The target is a cupin 2 conserved barrel domain protein from Pseudodesulfovibrio, possibly a single domain of it: MKVIRYTDVDPVELKVAGPGVTGRVVIGKADDDVNFCMRVIELEPGAQIPPHAHPWEHQQFYHAGTGYVVRDGEKLPLGPGSVVYVAPDEVHHVVNTGDTPMVLVCLIPKGVPEI

The starting binder is an antibody Fv, numbered sequentially along each chain: VH: EVQLQQSGPELVKPGASVKMSCKASGYTFTLYLMHWVKQKPGQGLEWIGYIKPKNGVAKYNEKFKGKATLTSDKSSSTAYMELSSLTSEDSAVYYCARGVLMSYWGQGTLVTVSA VL: DIVMTQSPATLSVTPGDRVSLSCRASQSIGDSLHWYRQKSHESPRLLIKYADILESGIPSRFSGSGSGSDFTLSINSVEPEDVGVYYCQNMLNYLITFGSGTKLEIK

Predicted starting complex, target first:
């Protein structure tokens, strides 16, 4: 059984996202044969994850902060408690519109790039 | 209520330095970055840089590197800007503004550089 | 640097007019475009963030549109208190540039 605080894991810049976005792989392939990789992603105020797509899904829970996600050109609000499912190959774009960090839990399948 | 109280007007000679302050109240000082903005008389706005009070990290507009120095003091909830090697081009109103989107502004500090 | 070009430089209107202010970025900035108004002898005030999101406390007669490089601020019925200079601001990658401003006047 692994019990940690997510802040115990050192953050790594997400190069596909640009400045102000970091990820922490809190559970992944280093933890035996897991079925999912759990990441904690942090966006600094005004940071964004620009429009992109890939052949695997995201399941996301928004822990802190405020912002939006873009779906088909529409900005949908995000806040603490927001849940987002991103289908494989679906274009997604997230912006932190607040003055405090946006923090989300993001699950991806095993066997894909974790960061 | 969020307030940013800036120091009073400065009349200075060419070649001197000036240090101005922006005292914050009504919020947790370390949670929000602080911008500084220049406005020459009758002219538009020019971004100087920002400081993150939590860790003292500053980012500068390249044009102001070597001219402006941004600091802060957590214990007094005060941000500072020092301008060095003053010339007539530095005569302006200087604003502090809180948050990545500059949602709250100080009243401005007038700096007049006169021989 | 990303250059922000605003037009017109001055706009003279009658109360009740619908007006549109233009802002163009020299390269795509996505939706990282914000609008401020500065009244005479006052500090700037944030009106619209991320191209089209109205800041809390700003009247609904204000709206924003655009994405990429071309942006518009609209006032659907100008009131006398709307007089001032309107600035657009690019914030892409935390490298901030302002437009030169549009002065809104009442005839």
């Amino acid at each position: 059984m692994k019990v940690i605080r997510y802040t115990d894991v050192d953050p790594v810049e997400l190069k596909v996202a640009g400045p102000g976005v970091t990820g922490r792989v809190v559970i992944g392939k280093a933890d035996d044969d897991v079925n999912f990789c759990m990441r904690v992603i942090e966006l600094e105020p005004g940071a964004q994850i620009p429009p992109h797509a890939h052949p695997w899904e995201h399941q996301q829970f928004y822990h802190a902060g405020t912002g939006y996600v873009v779906r088909d050109g529409e900005k949908l609000p995000l806040g603490p408690g927001s849940v987002v499912y991103v289908a494989p190959d679906e274009v997604h774009h997230v912006v932190n519109t607040g003055d405090t960090p946006m923090v989300l839990v993001c699950l991806i399948p095993k066997g894909v790039p974790e960061i | 209520e969020v307030q940013l109280q800036q120091s009073g007007p400065e009349l200075v000679k060419p070649g001197a330095s000036v240090k101005m302050s922006c005292k914050a109240s009504g919020y947790t000082f370390t949670l929000y970055l602080m911008h500084w903005v220049k406005q020459k008389p009758g002219q538009g706005l020019e971004w100087i840089g920002y400081i993150k009070p939590k860790n003292g990290v500053a980012k500068y507009n390249e044009k102001f590197k070597g001219k402006a120095t941004l600091t802060s003091d957590k214990s007094s909830s005060t941000a500072y800007m020092e301008l060095s090697s003053l010339t007539s081009e530095d005569s302006a109103v200087y604003y502090c503004a809180r948050g990545v989107l500059m949602s709250y502004w100080g009243q401005g500090t007038l700096v007049t550089v006169s021989a | 640097d990303i250059v922000m070009t605003q037009s017109p430089a001055t706009l003279s209107v009658t109360p009740g007019d619908r007006v549109s202010l233009s802002c163009r970025a020299s390269q795509s900035i996505g939706d990282s475009l914000h609008w401020y108004r500065q009244k005479s002898h006052e500090s700037p005030r944030l009106l619209i963030k991320y191209a089209d999101i109205l800041e809390s406390g700003i009247p609904s007669r204000f709206s924003g549109s655009g994405s990429g490089s071309d942006f518009t601020l609209s006032i659907n019925s100008v009131e006398p208190e709307d007089v001032g200079v309107y600035y657009c601001q690019n914030m892409l990658n935390y490298l901030i540039t302002f437009g030169s401003g549009t002065k809104l006047e009442i005839k």

The site spans strands and loops of the target. Heavy-chain residues meet the target's Glu44, Pro45, Gly46, Asp99 and Thr100, with heavy-chain Lys52 forming a salt bridge to Glu44. Light-chain residues reach its Pro19, Pro45 to Ala47, Tyr68, Lys75 and Val95 to Thr97. All the structures and all the shifts in binding that follow come from computation, and none has been checked by experiment.

We begin with heavy-chain L31E, which leaves predicted affinity about the same. Leucine at this CDR-H1 position only grazes the target's Asp99, and glutamate does likewise. The residue seems too peripheral for its charge to matter, and the starting design remains the running best.

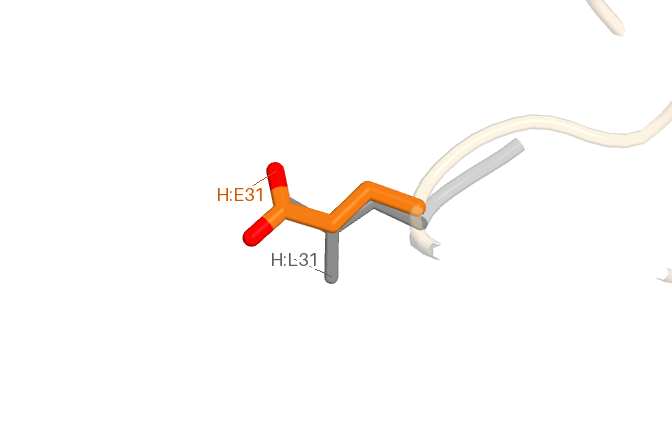
Heavy-chain L31E, with the old side chain gray and the new one orange; target residues, blue in these close-ups, are too distant to appear here. Only one of the repeated predictions is pictured each time, with dashes for its possible hydrogen bonds; the text follows the consensus of the predictions, so the two can differ.

The light-chain D31I mutant is predicted to bind far more weakly. In CDR-L1, Asp31 hydrogen-bonds to the target's Tyr68 and rests against its Lys75, forming a salt bridge. Isoleucine can make neither polar interaction, which may explain the drop, although the mutant has no reliable modelled placement to inspect.

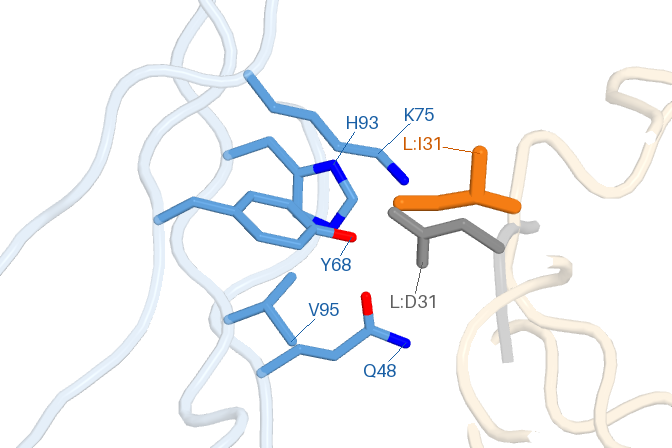
Light-chain D31I beside target Gln48, Tyr68, Lys75, His93 and Val95.

With heavy-chain V100S, predicted affinity decreases sharply. Val100, in CDR-H3, lies against the target's Pro45 and Gly46 and makes a backbone hydrogen bond to its Asp99. The mutant's position on the target is uncertain, but serine is plausibly too small and polar to cover that proline as valine does.

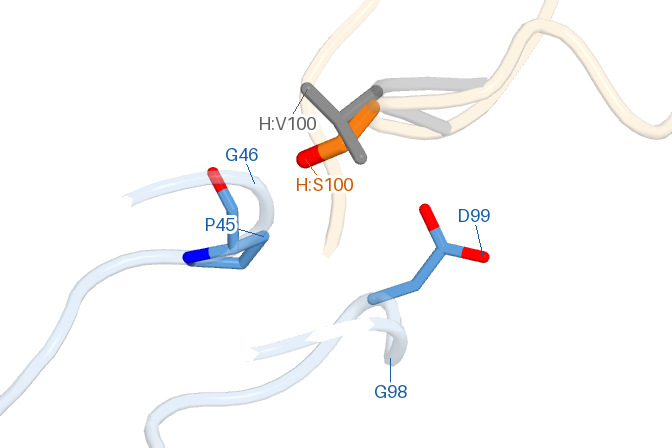
Heavy-chain V100S, overlaid on the earlier design's pose, with target Pro45, Gly46, Gly98 and Asp99.

Light-chain G30Y is predicted to bind far more tightly. Glycine here in CDR-L1 has no lasting contact, whereas tyrosine settles against the target's Pro50 and Pro51. Aromatic rings pair well with proline rings, so the added nonpolar contact is the likely source of the gain. Light-chain Ser32 also acquires a hydrogen bond to target Gln48, while light-chain Tyr50 loses its bond to the backbone of target Asn96. This mutant becomes the running best, and we carry Tyr30 forward.

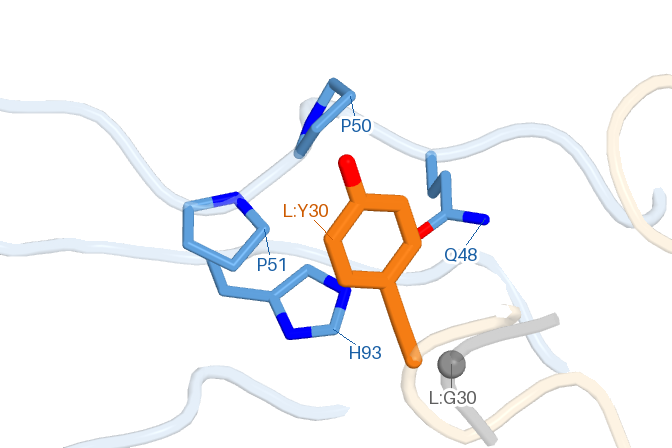
Light-chain G30Y with target Gln48, Pro50, Pro51 and His93.

The light-chain Y50F mutant is inferior by the score. Tyr50, in CDR-L2, nestles against the target's Tyr68, Val95 and Thr97, and its backbone hydrogen-bonds to Lys75. Phenylalanine keeps the backbone bond and Val95, but trades Tyr68 and Thr97 for Gly46 and Gln48. Light-chain Asp31 loses its salt bridge, and light-chain Tyr94 leaves target Gly46. The hydroxyl may help seat the ring.

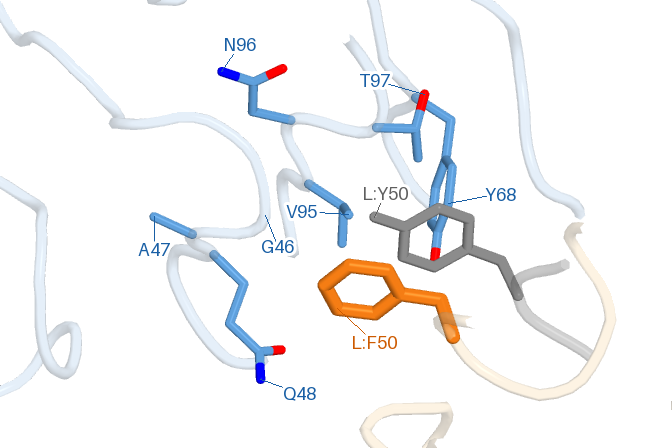
Light-chain Y50F among target Gly46, Ala47, Gln48, Tyr68, Val95, Asn96 and Thr97.

For light-chain Y50E, predicted affinity decreases steeply. Glutamate hydrogen-bonds to the target's Tyr68 and keeps the contacts with Thr97 and Lys75, but gives up Val95. Light-chain Asp31 and Ser32 lose their hydrogen bonds, and light-chain Tyr94 slips off target Ala47. A carboxylate seems a poor substitute for a ring on this partly nonpolar surface, so we keep Tyr50.

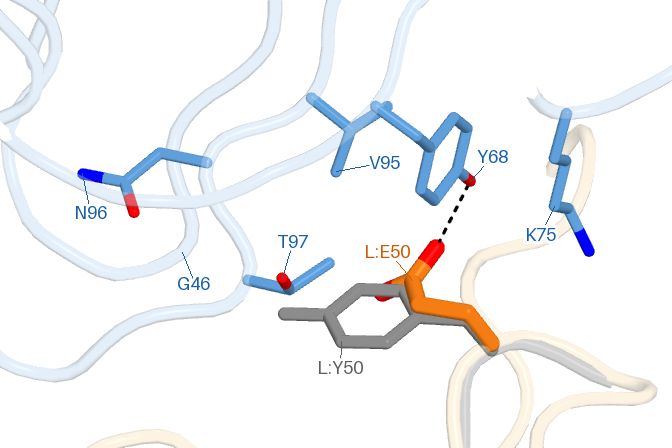
Light-chain Y50E with target Gly46, Tyr68, Lys75, Val95, Asn96 and Thr97.

Light-chain D31T is predicted to bind more weakly than the running best. Threonine retains the hydrogen bond to the target's Tyr68 but loses Lys75 altogether. Elsewhere, light-chain Tyr50 regains target Asn96 and light-chain Met91 touches Gly46, while heavy-chain Val100 and light-chain Tyr50 and Tyr94 each give up contact. A small polar residue appears to do only part of aspartate's job.

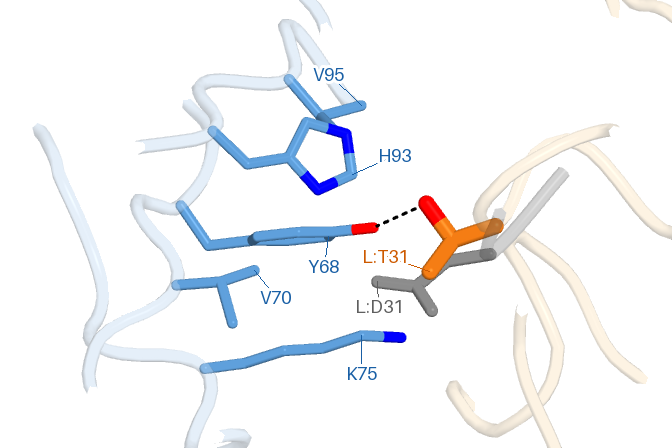
Light-chain D31T near target Tyr68, Val70, Lys75, His93 and Val95.

Moving to CDR-L3, light-chain Y94D lowers predicted affinity. Tyr94 lies across the target's Pro19, Pro45, Gly46 and Ala47, hydrogen-bonding to the backbone at Pro45 and Ala47. Aspartate holds none of this, and light-chain Ser32 loses target Gln48. A carboxylate cannot donate a hydrogen bond to a backbone carbonyl, which may be the difficulty.

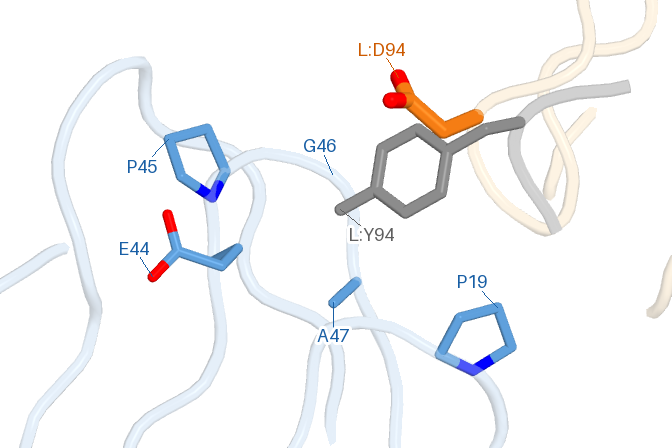
Light-chain Y94D with target Pro19, Glu44, Pro45, Gly46 and Ala47.

Light-chain D31Y is far inferior by the score. Aspartate's interactions with the target's Tyr68 and Lys75 give way to a complex that cannot be modelled with confidence. Tyrosine has a hydroxyl, as threonine does, but is probably too bulky for this spot. Asp31 stays.

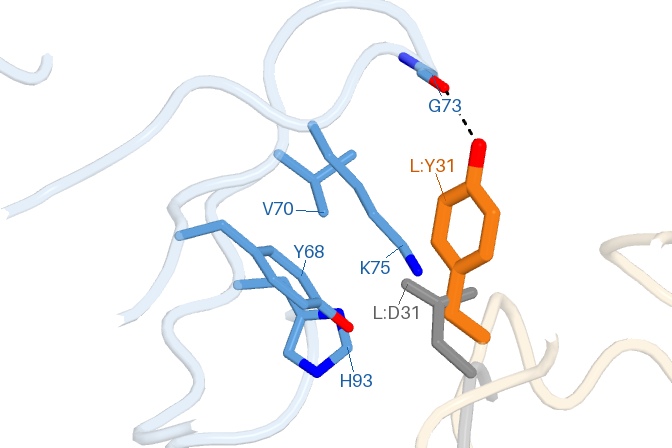
Light-chain D31Y with target Tyr68, Val70, Gly73, Lys75 and His93.

Predicted affinity hardly moves with light-chain D52N. Asp52, in CDR-L2, forms a salt bridge with the target's Lys75, and the similarly sized asparagine makes a hydrogen bond to the same lysine. The charge seems dispensable, but with no gain the running best is unchanged.

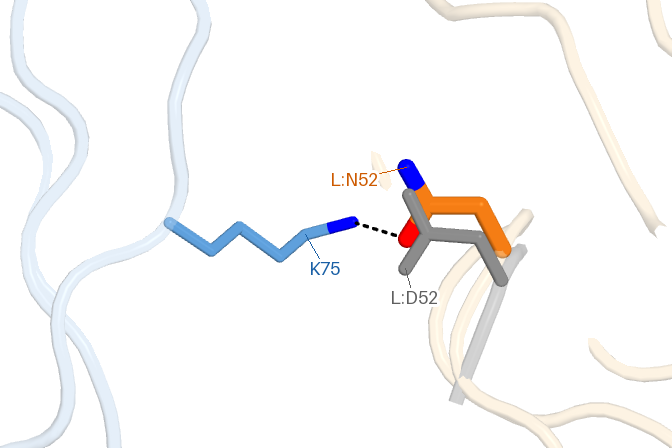
Light-chain D52N and target Lys75.

The light-chain D52E mutant is predicted to bind more weakly. Glutamate preserves the salt bridge and even leans against the target's Lys75, yet light-chain Tyr50 loses its backbone hydrogen bond to that residue. The extra methylene may hold the lysine in a less useful position.

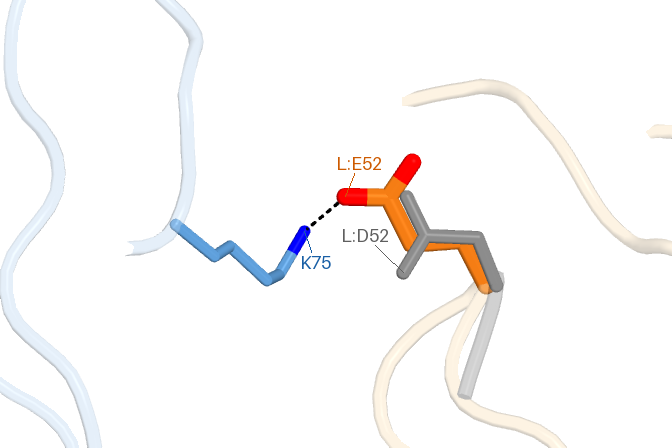
Light-chain D52E beside target Lys75.

Light-chain Y94N is about level with the running best by the score. Asparagine gives up tyrosine's broad contact and keeps only a hydrogen bond to the backbone of target Pro45. Set against aspartate, this suggests that a neutral hydrogen-bond donor matters more here than the ring. We retain Tyr94.

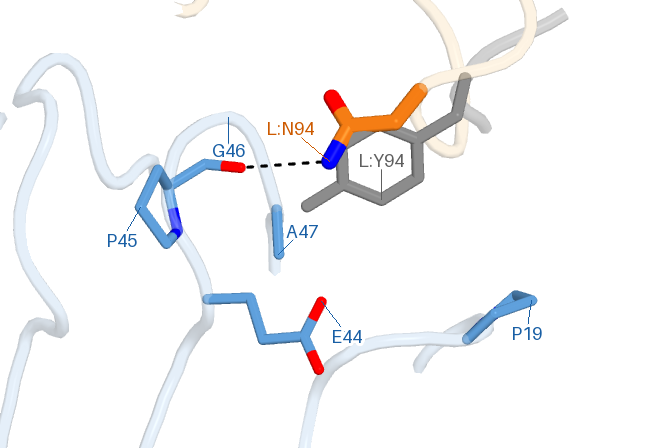
Light-chain Y94N with target Pro19, Glu44, Pro45, Gly46 and Ala47.

Heavy-chain Y32G is predicted to bind about as tightly as the running best. Tyr32, in CDR-H1, rests on the target's Asp99, and glycine has no persistent contact. Heavy-chain Val100's backbone hydrogen bond and light-chain Asp31's salt bridge also disappear. Apparently neither these nor the ring is essential, though the replacement is not adopted.

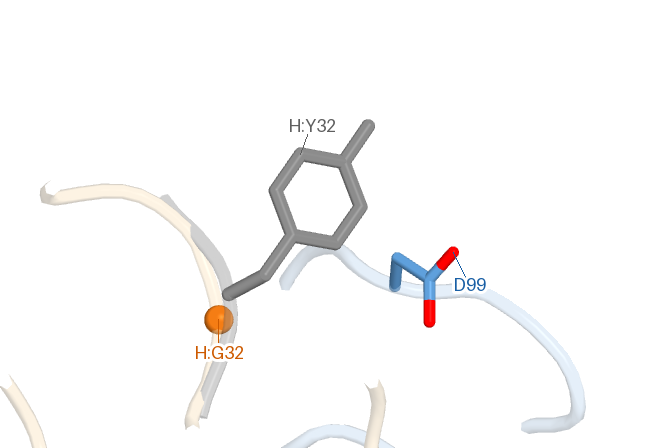
Heavy-chain Y32G near target Asp99.

On the other chain, light-chain S32D makes no real difference to predicted affinity. Serine at this CDR-L1 position hydrogen-bonds to the target's Gln48, and so does aspartate. A glutamine amide can both donate and accept, which probably lets it accommodate either partner.

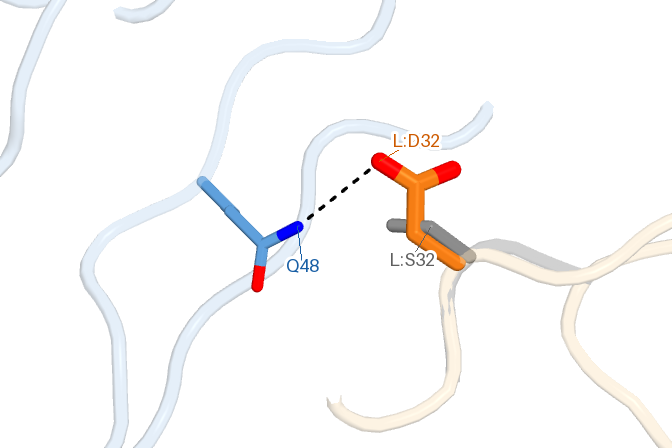
Light-chain S32D and target Gln48.

Light-chain S32H also leaves the score about where it is. Histidine keeps the hydrogen bond and presses against the target's Gln48, which light-chain Tyr30 now touches too. Light-chain Asp31 loses its salt bridge, however, and light-chain Tyr94 loses its nonpolar contact with target Ala47. The gains and losses may cancel, and Ser32 stays.

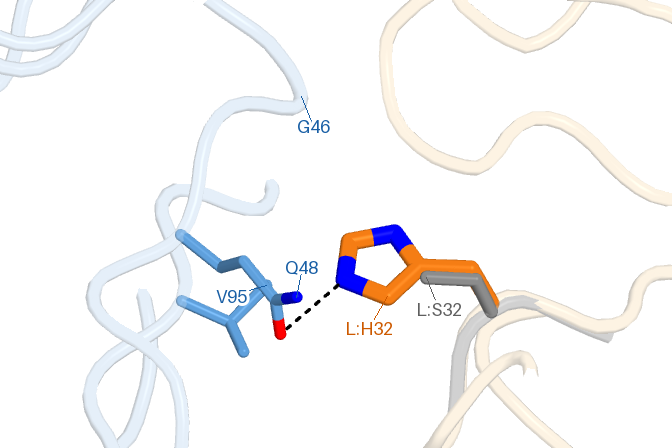
Light-chain S32H with target Gly46, Gln48 and Val95.

With light-chain D52Q, predicted affinity decreases. Glutamine exchanges the salt bridge for a hydrogen bond to the target's Lys75, as asparagine does, but light-chain Tyr50 again loses its backbone bond to that lysine. Both longer side chains share this loss and both fare worse, which points to length rather than charge.

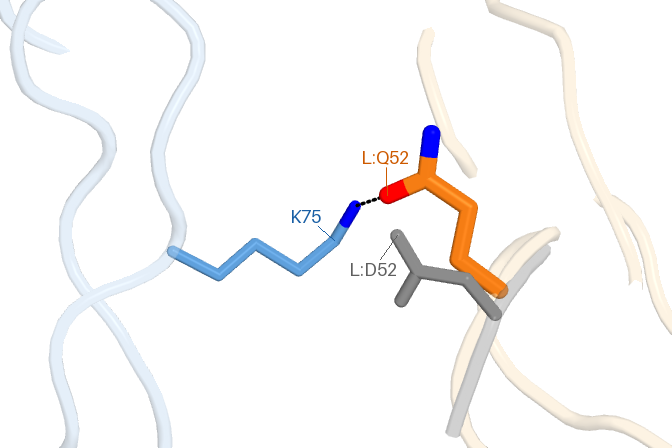
Light-chain D52Q beside target Lys75.

The heavy-chain Y32K mutant is predicted to bind more tightly. Lysine stays against the target's Asp99 and adds a salt bridge that tyrosine cannot make. Light-chain Asp52 gains close contact with target Lys75, while heavy-chain Val100's backbone bond, light-chain Asp31's salt bridge and light-chain Tyr94's nonpolar contact with target Pro45 are lost. Since glycine here brings no gain, the positive charge is the likely benefit. This mutant becomes the running best.

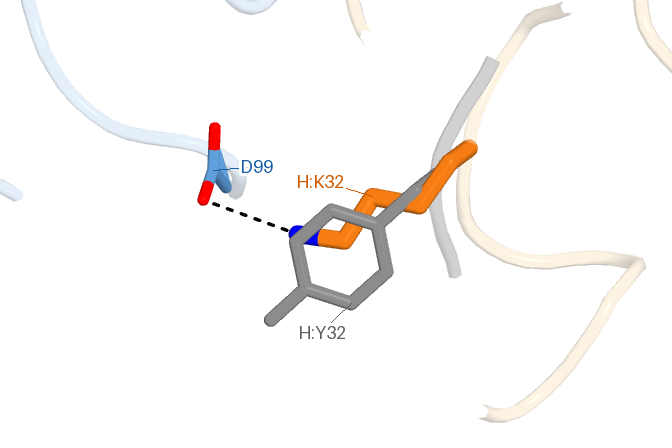
Heavy-chain Y32K with target Asp99.

The best design overall therefore combines light-chain G30Y with heavy-chain Y32K. It is predicted to bind far more tightly than the starting design, and its interface is modelled with confidence: VH: EVQLQQSGPELVKPGASVKMSCKASGYTFTLKLMHWVKQKPGQGLEWIGYIKPKNGVAKYNEKFKGKATLTSDKSSSTAYMELSSLTSEDSAVYYCARGVLMSYWGQGTLVTVSA VL: DIVMTQSPATLSVTPGDRVSLSCRASQSIYDSLHWYRQKSHESPRLLIKYADILESGIPSRFSGSGSGSDFTLSINSVEPEDVGVYYCQNMLNYLITFGSGTKLEIK

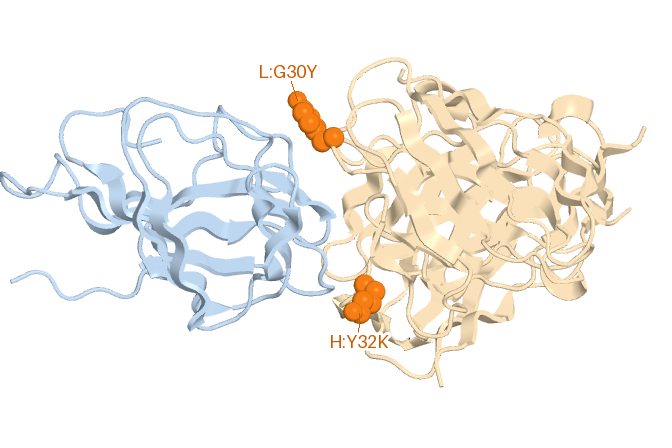
The final complex, with the target pale blue, the binder pale orange and the side chains that differ from the start as orange spheres.

So what does this target want from a binder? The predictions favor covering its exposed prolines, with an aromatic ring at light-chain 30 for Pro50 and Pro51 and a nonpolar valine at heavy-chain 100 for Pro45. They favor lysine at heavy-chain 32, opposite the target's Asp99. Heavy-chain Lys52 makes a similar pairing with Glu44, although its contribution is untested.

Around the target's Tyr68, Lys75 and Val95, the predictions favor tyrosine at light-chain 50, flanked by short polar side chains: aspartate at light-chain 31, and aspartate or asparagine at light-chain 52. Light-chain 94 appears to need a neutral hydrogen-bond donor for the backbone at target Pro45, either tyrosine or asparagine. Light-chain 32 accepts varied polar partners for target Gln48, and heavy-chain 31 seems to matter little.

The predictions argue against bulky or hydrophobic residues at light-chain 31, and to a lesser degree threonine. They also disfavor longer side chains at light-chain 52, phenylalanine at light-chain 50, acids at light-chain 50 or 94, and serine at heavy-chain 100.